The target is a bacterial HTH hxlR-type domain-containing protein.

Target sequence: MKLKGDKMLNYKDKNYFCQLDLGLEFIRGKWKALIICHLKEEPVRFLELQRRIHGITQKILNEQLKALEEEKIVERIVYPEVPPRVEYKLTEKGLALLPALEMIEKWAEKYLESCSIE

Starting minibinder sequence: GAKEKAKEIAEKYKNASPKDIAAVSYVIFENNRELFREFLKAMGEHAGKKLDDDSAEDIVLLLDEAKTPEEYFEIALRIFMKVFGLKEQ

Modelled complex:
Amino acid sequence: MKLKGDKMLNYKDKNYFCQLDLGLEFIRGKWKALIICHLKEEPVRFLELQRRIHGITQKILNEQLKALEEEKIVERIVYPEVPPRVEYKLTEKGLALLPALEMIEKWAEKYLESCSIE
Amino acid sequence: GAKEKAKEIAEKYKNASPKDIAAVSYVIFENNRELFREFLKAMGEHAGKKLDDDSAEDIVLLLDEAKTPEEYFEIALRIFMKVFGLKEQ
Repeated sequence: MKLKGDKMLNYKDKNYFCQLDLGLEFIRGKWKALIICHLKEEPVRFLELQRRIHGITQKILNEQLKALEEEKIVERIVYPEVPPRVEYKLTEKGLALLPALEMIEKWAEKYLESCSIE
Repeated sequence: GAKEKAKEIAEKYKNASPKDIAAVSYVIFENNRELFREFLKAMGEHAGKKLDDDSAEDIVLLLDEAKTPEEYFEIALRIFMKVFGLKEQ
């Protein structure tokens, strides 16, 4: 029985309670939002991205990038030079997530006490 | 360590055919990614090409897209012939 007032969303064979629940899936976890933020200004090579994201292993970064590529948030650019160069960049869909992530960051800055480590 | 082992393998294969180099690279690739990157750098040194860690990892990423051993060899042959200046025959 489906409850009329509890319309669920289906996306790629998974059910979600609402659009917010679905949207959070794409930034949930420790790494996806950080990866998206570190790609905001320019395409970045894999090892450089790893260097920018403190503590991420190459295995985890590869898994996260593959997931973001599957969802068309990130894309791989292969340059045909010799030796070949590979970079990752945000798609239009990925760029559209940045304002939301920035709002979360500003909220945390305003309401959650933290300090900078130098 | 991996750097010394990679240099030994590269020295052994520096004059091998492109197919033999691709074959040994496949064995390394499946077993030890760090060794594989060092192998690429050592092979580049023999070819007069400086490969840094970023370039070696980019080659790894392209090879990692192969879904079969046959795809691996096709991609590897194309990349290694260009990067290391190798000739068929």

All structures and binding outcomes here are computed predictions, not experimental measurements.

## Trial 1: G1N

As a variant of the starting design, G1N was predicted to be about an equally effective binder. Neither glycine nor asparagine made a lasting contact with the target from the loop at the binder's N-terminus, so the added amide presumably had nothing to work with. The starting design remained the reference, meaning the best design so far, on which each new mutation was made.

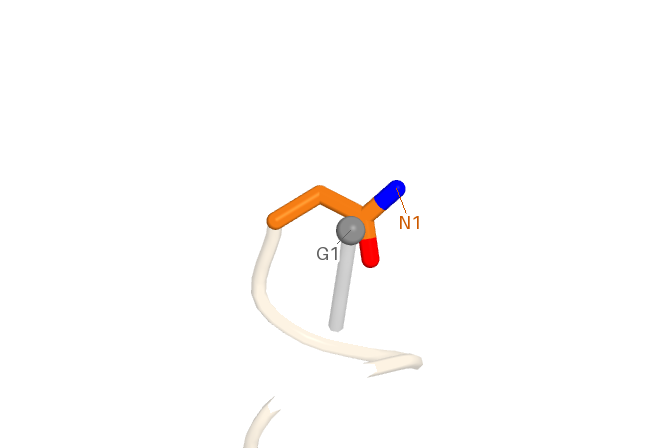
Close-up of G1N, with the old side chain in gray and the new one in orange; target residues are blue in close-ups, but none is near enough to appear here. Here and below, any dashes link polar atoms that lie close in one sampled model; the description keeps to bonds found in a majority of the models.

## Trial 2: R33S

With R33S, the modelled binder held the target about as firmly as the reference. Position 33 in binder helix 3 had no persistent partner on the target before or after, which probably explains why losing a long, positively charged side chain mattered so little. R33 stayed.

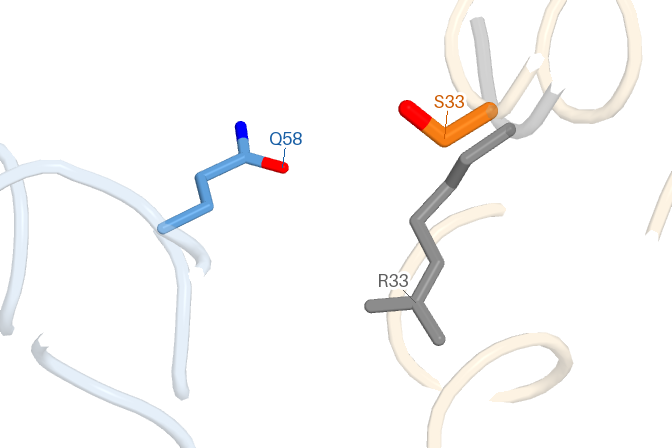
R33S, shown with target Q58.

## Trial 3: K82P

Judged against the reference, the K82P variant's predicted hold on the target was firmer. The lysine in binder helix 5 had rested against target V82, and proline did the same. The new contact was elsewhere: binder I79 now lay against target P84.

Proline is usually a risk in a helix, but its compact, nonpolar ring plausibly suited the hydrophobic target loop of V82, P83 and P84. It may also have adjusted the helix enough to bring I79 in. K82P became part of the reference.

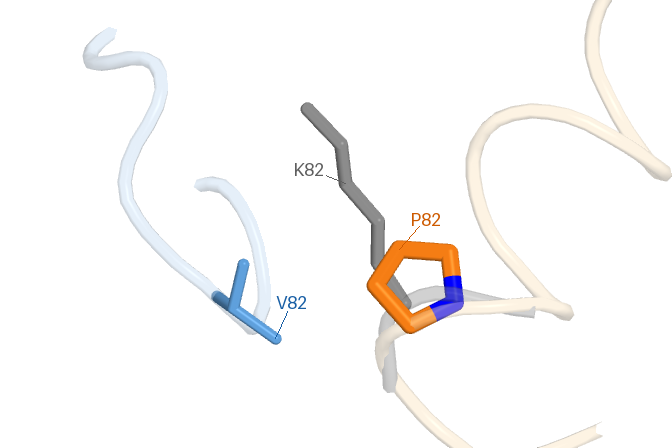
K82P beside target V82.

## Trial 4: I59K

Going by the prediction, I59K probably left the binder binding far less tightly than the reference. The isoleucine in binder helix 4 had sat against target P84. With lysine, the complex could not be modelled reliably, so there were no new contacts to interpret. My inference is that a charge was poorly tolerated against the nonpolar proline ring, where it would lose access to water. The mutation was dropped.

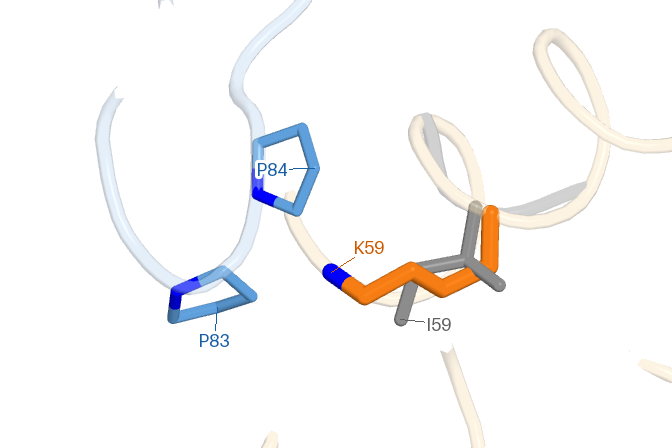
I59K with target P83 and P84.

## Trial 5: L62F

Carrying L62F, the computed complex appeared far less stable than the reference. The leucine in binder helix 4 had nestled among target V78, P84 and V86, whereas the phenylalanine variant gave no trustworthy binding arrangement. Both residues are hydrophobic, so I suspect size and shape: a rigid aromatic ring may not have fitted a space that suited leucine. L62 was retained.

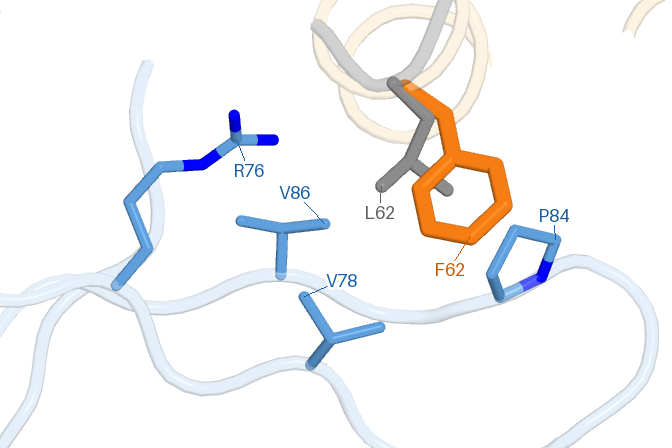
L62F among target R76, V78, P84 and V86.

## Trial 6: D53S

The way I read the prediction, D53S was a non-event for binding. Aspartate and serine at this position in binder helix 4 both only grazed target L47. A leucine side chain offers neither a charge nor a hydrogen bond, so there was probably little to choose between two small polar residues. The reference did not change.

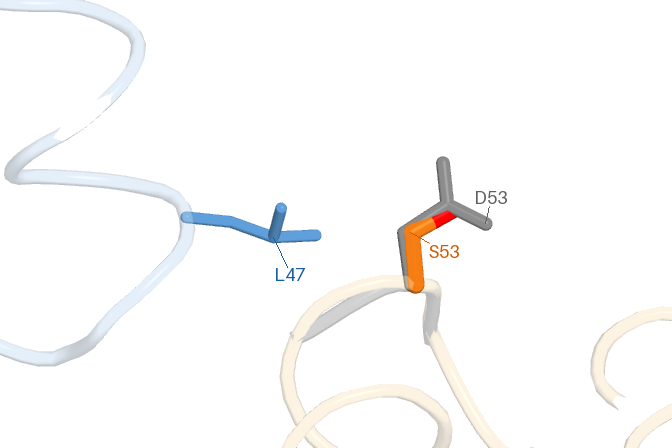
D53S near target L47.

## Trial 7: L51M

As a variant of the reference, L51M was expected to bind about equally well. The leucine, in a binder loop, had leaned on target P83, while the more flexible methionine kept no consistent contact. That this carried no clear cost suggests the contact was peripheral. L51 stayed.

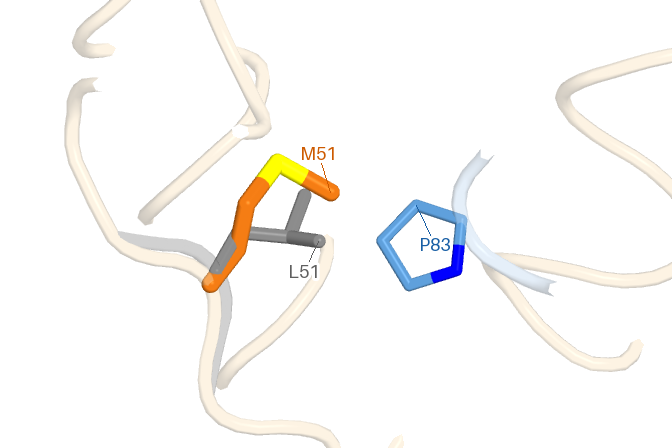
L51M with target P83.

## Trial 8: S55D

With S55D, the binder was predicted to hold the target more firmly than the reference. The serine in binder helix 4 had made a hydrogen bond to target R45. Aspartate turned this into a salt bridge and also sat against target P83.

Target R45 was already paired with binder D58 in the starting design, but arginine's broad, positively charged end can engage neighbouring carboxylates together. Adding a complementary charge on a side chain that was still short seems the likeliest reason for the gain. S55D was carried forward alongside K82P.

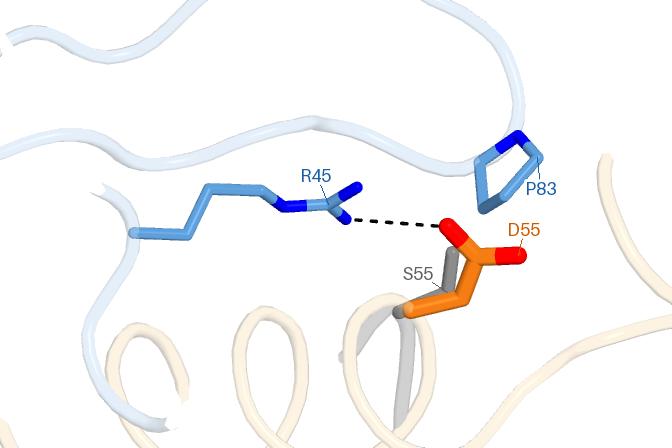
S55D with target R45 and P83.

## Trial 9: K49R

Judged against the reference, the K49R variant's computed hold was neither clearly firmer nor looser. The lysine, in a binder loop, had only brushed target V82. Arginine settled against that residue and hydrogen-bonded to its backbone. The closer contact did not explain the flat result, though an exposed hydrogen bond often gains little over one made with water. The mutation was not kept.

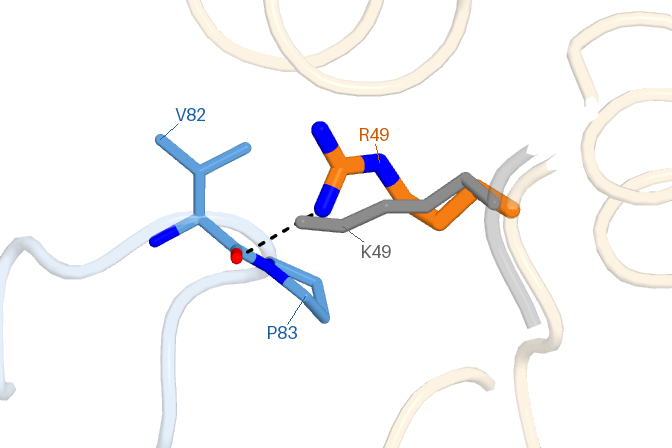
K49R beside target V82 and P83.

## Trial 10: E57M

In the model, E57M probably left the binder binding more tightly than the reference. The glutamate in binder helix 4 had lain against target F46 and L47, and methionine kept the same partners. Binder K49 also came to rest against target V82.

Here the neighbours stayed the same while the chemistry changed. Methionine has a similar reach to glutamate but no charge, which likely made it a better cover for an aromatic ring and a leucine. The K49 contact may have contributed, though closer contact there had brought no clear benefit with K49R. E57M joined K82P and S55D in the reference.

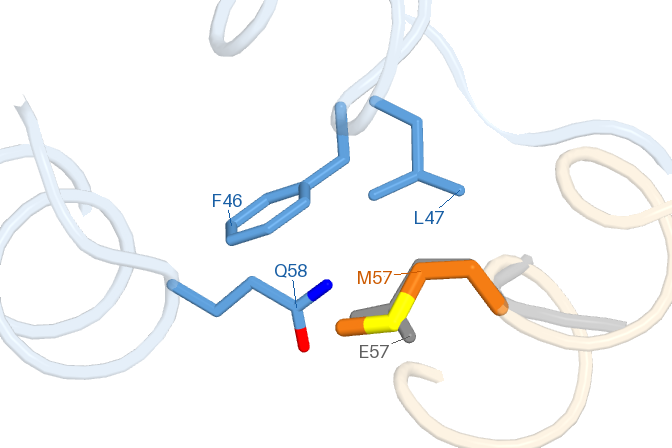
E57M with target F46, L47 and Q58.

## Trial 11: V83F

Carrying V83F, the modelled complex appeared less stable than the reference. The valine in binder helix 5 had contacted target P83, and phenylalanine reached both P83 and V82. Binder M57 also picked up target Q58. However, binder K49 lost its packing and backbone hydrogen bond with target V82, and binder I59 came away from target P84.

The bulky ring may have changed how the target loop sat against the binder, at a cost the added contacts did not repay. The valine stayed.

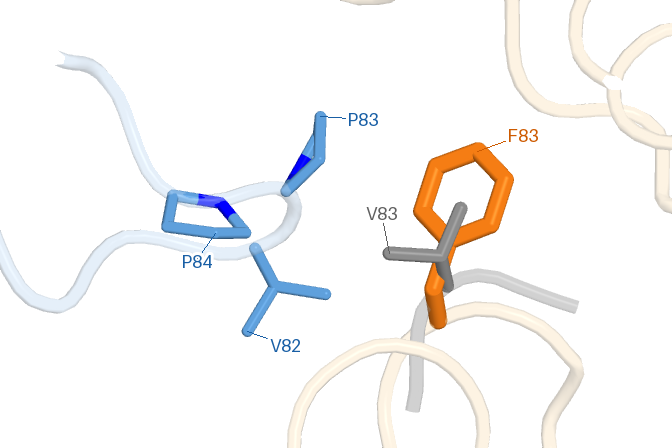
V83F with target V82, P83 and P84.

## Trial 12: K50N

As I read the model, K50N made no real difference to binding. Neither residue at this binder loop position engaged the target consistently. Its neighbour K49 lost both its packing against target V82 and its hydrogen bond to that backbone, another sign that those interactions were dispensable. The reference kept K50.

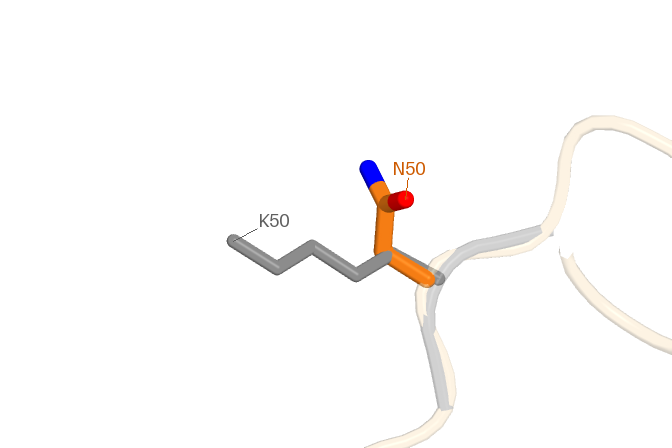
K50N, with no target residue near enough to be drawn.

## Trial 13: I59V

As a variant of the reference, I59V was computed to be a similarly effective binder. Shortening this side chain in binder helix 4 gave up the contact with target P84 and left only a glancing one with P83. Binder K49 also stopped resting against target V82.

This puts I59K in perspective. Losing the P84 contact was tolerable when the residue stayed nonpolar, so lysine's large penalty more likely came from its charge or length. I59V was not carried forward.

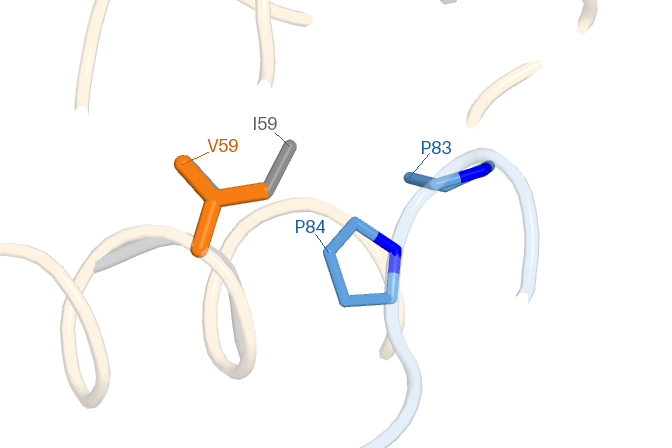
I59V near target P83 and P84.

## Trial 14: V83S

With V83S, the binder was predicted to hold the target about as firmly as the reference. Valine's contact from binder helix 5 to target P83 gave way to serine's faint brushes with target V82, P83 and P84. Binder K49 and I59 lost the same interactions as they had with V83F.

Since those losses were tolerated here, they probably do not account for the V83F result by themselves. Crowding by the larger ring fits both variants better. The reference was unchanged.

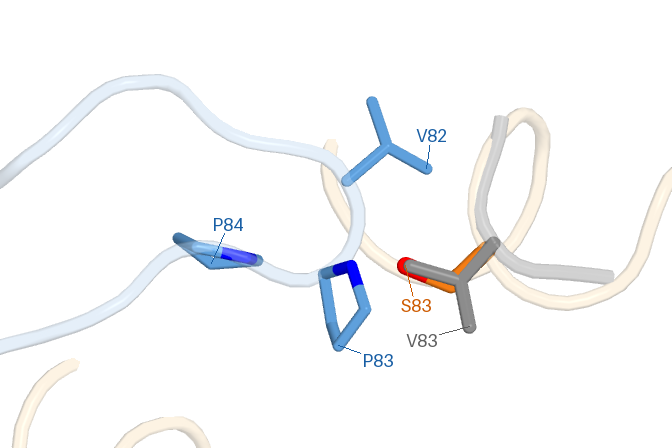
V83S alongside target V82, P83 and P84.

## Trial 15: D64E

Judged against the reference, the D64E variant's predicted hold was much the same. The aspartate in binder helix 4 had formed a salt bridge with target K66. Glutamate, longer by a methylene group, hydrogen-bonded to target N62 instead. Either the exchange was roughly even or neither interaction contributed much. D64 stayed.

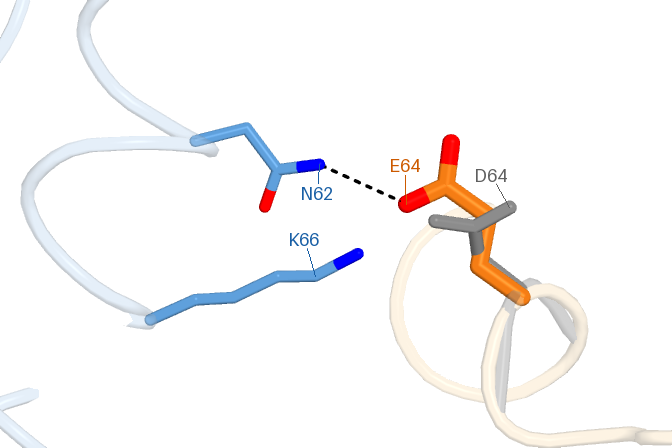
D64E with target N62 and K66.

## Trial 16: L61F

According to the prediction, L61F probably left the binder binding far less tightly than the reference. The leucine in binder helix 4 had sat against target F46, with its backbone hydrogen-bonded to target R76. Phenylalanine kept both interactions and also reached target N62, so the contacts do not explain the large loss. Strain from accommodating the ring is one possibility. The mutation was discarded.

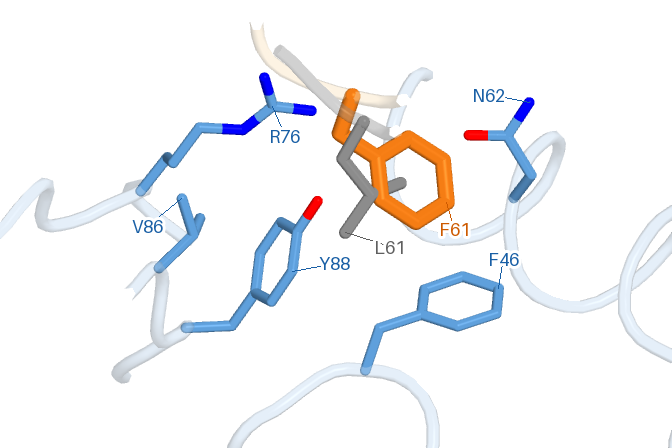
L61F among target F46, N62, R76, V86 and Y88.

## The final design

The best design overall carried K82P, S55D and E57M, and was predicted to bind far better than the starting minibinder.

Final sequence: GAKEKAKEIAEKYKNASPKDIAAVSYVIFENNRELFREFLKAMGEHAGKKLDDDDAMDIVLLLDEAKTPEEYFEIALRIFMPVFGLKEQ

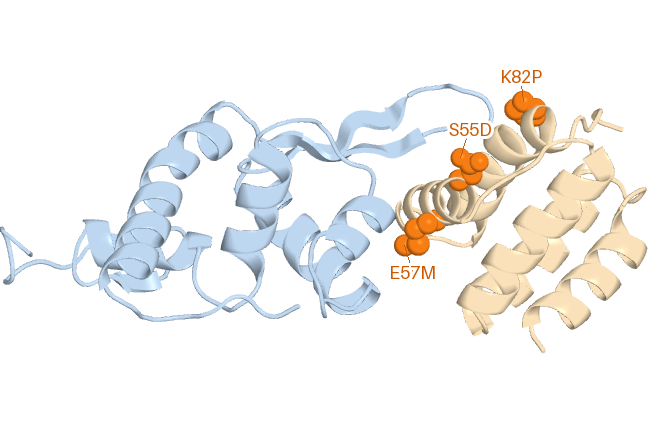
The whole final complex, with the target in pale blue, the binder in pale orange and the side chains that differ from the start as orange spheres.

## What this target wants

The predictions favored an interface carried mainly by binder helix 4, with each side chain matched to its local patch. That meant a short acidic residue at binder position 55, facing target R45, and an uncharged, flexible methionine at 57, over target F46 and L47. Leucine was strongly preferred to phenylalanine at binder positions 61 and 62, while either isoleucine or valine served at 59. Binder D54, D58 and E65 formed salt bridges with target R51, R45 and R76 respectively, but were never varied, so their individual worth is unknown.

At the target's V82 to P84 loop, the predictions favored proline over lysine at binder position 82, accompanied by a nonpolar contact from binder I79, and a small residue such as valine or serine at binder position 83. The mutations tried at binder positions 1, 33, 49, 50, 51, 53 and 64 made little difference.

The changes to avoid, on these predictions, were lysine at binder position 59 and a bulky aromatic ring at 61, 62 or 83, even where that ring reached more of the target.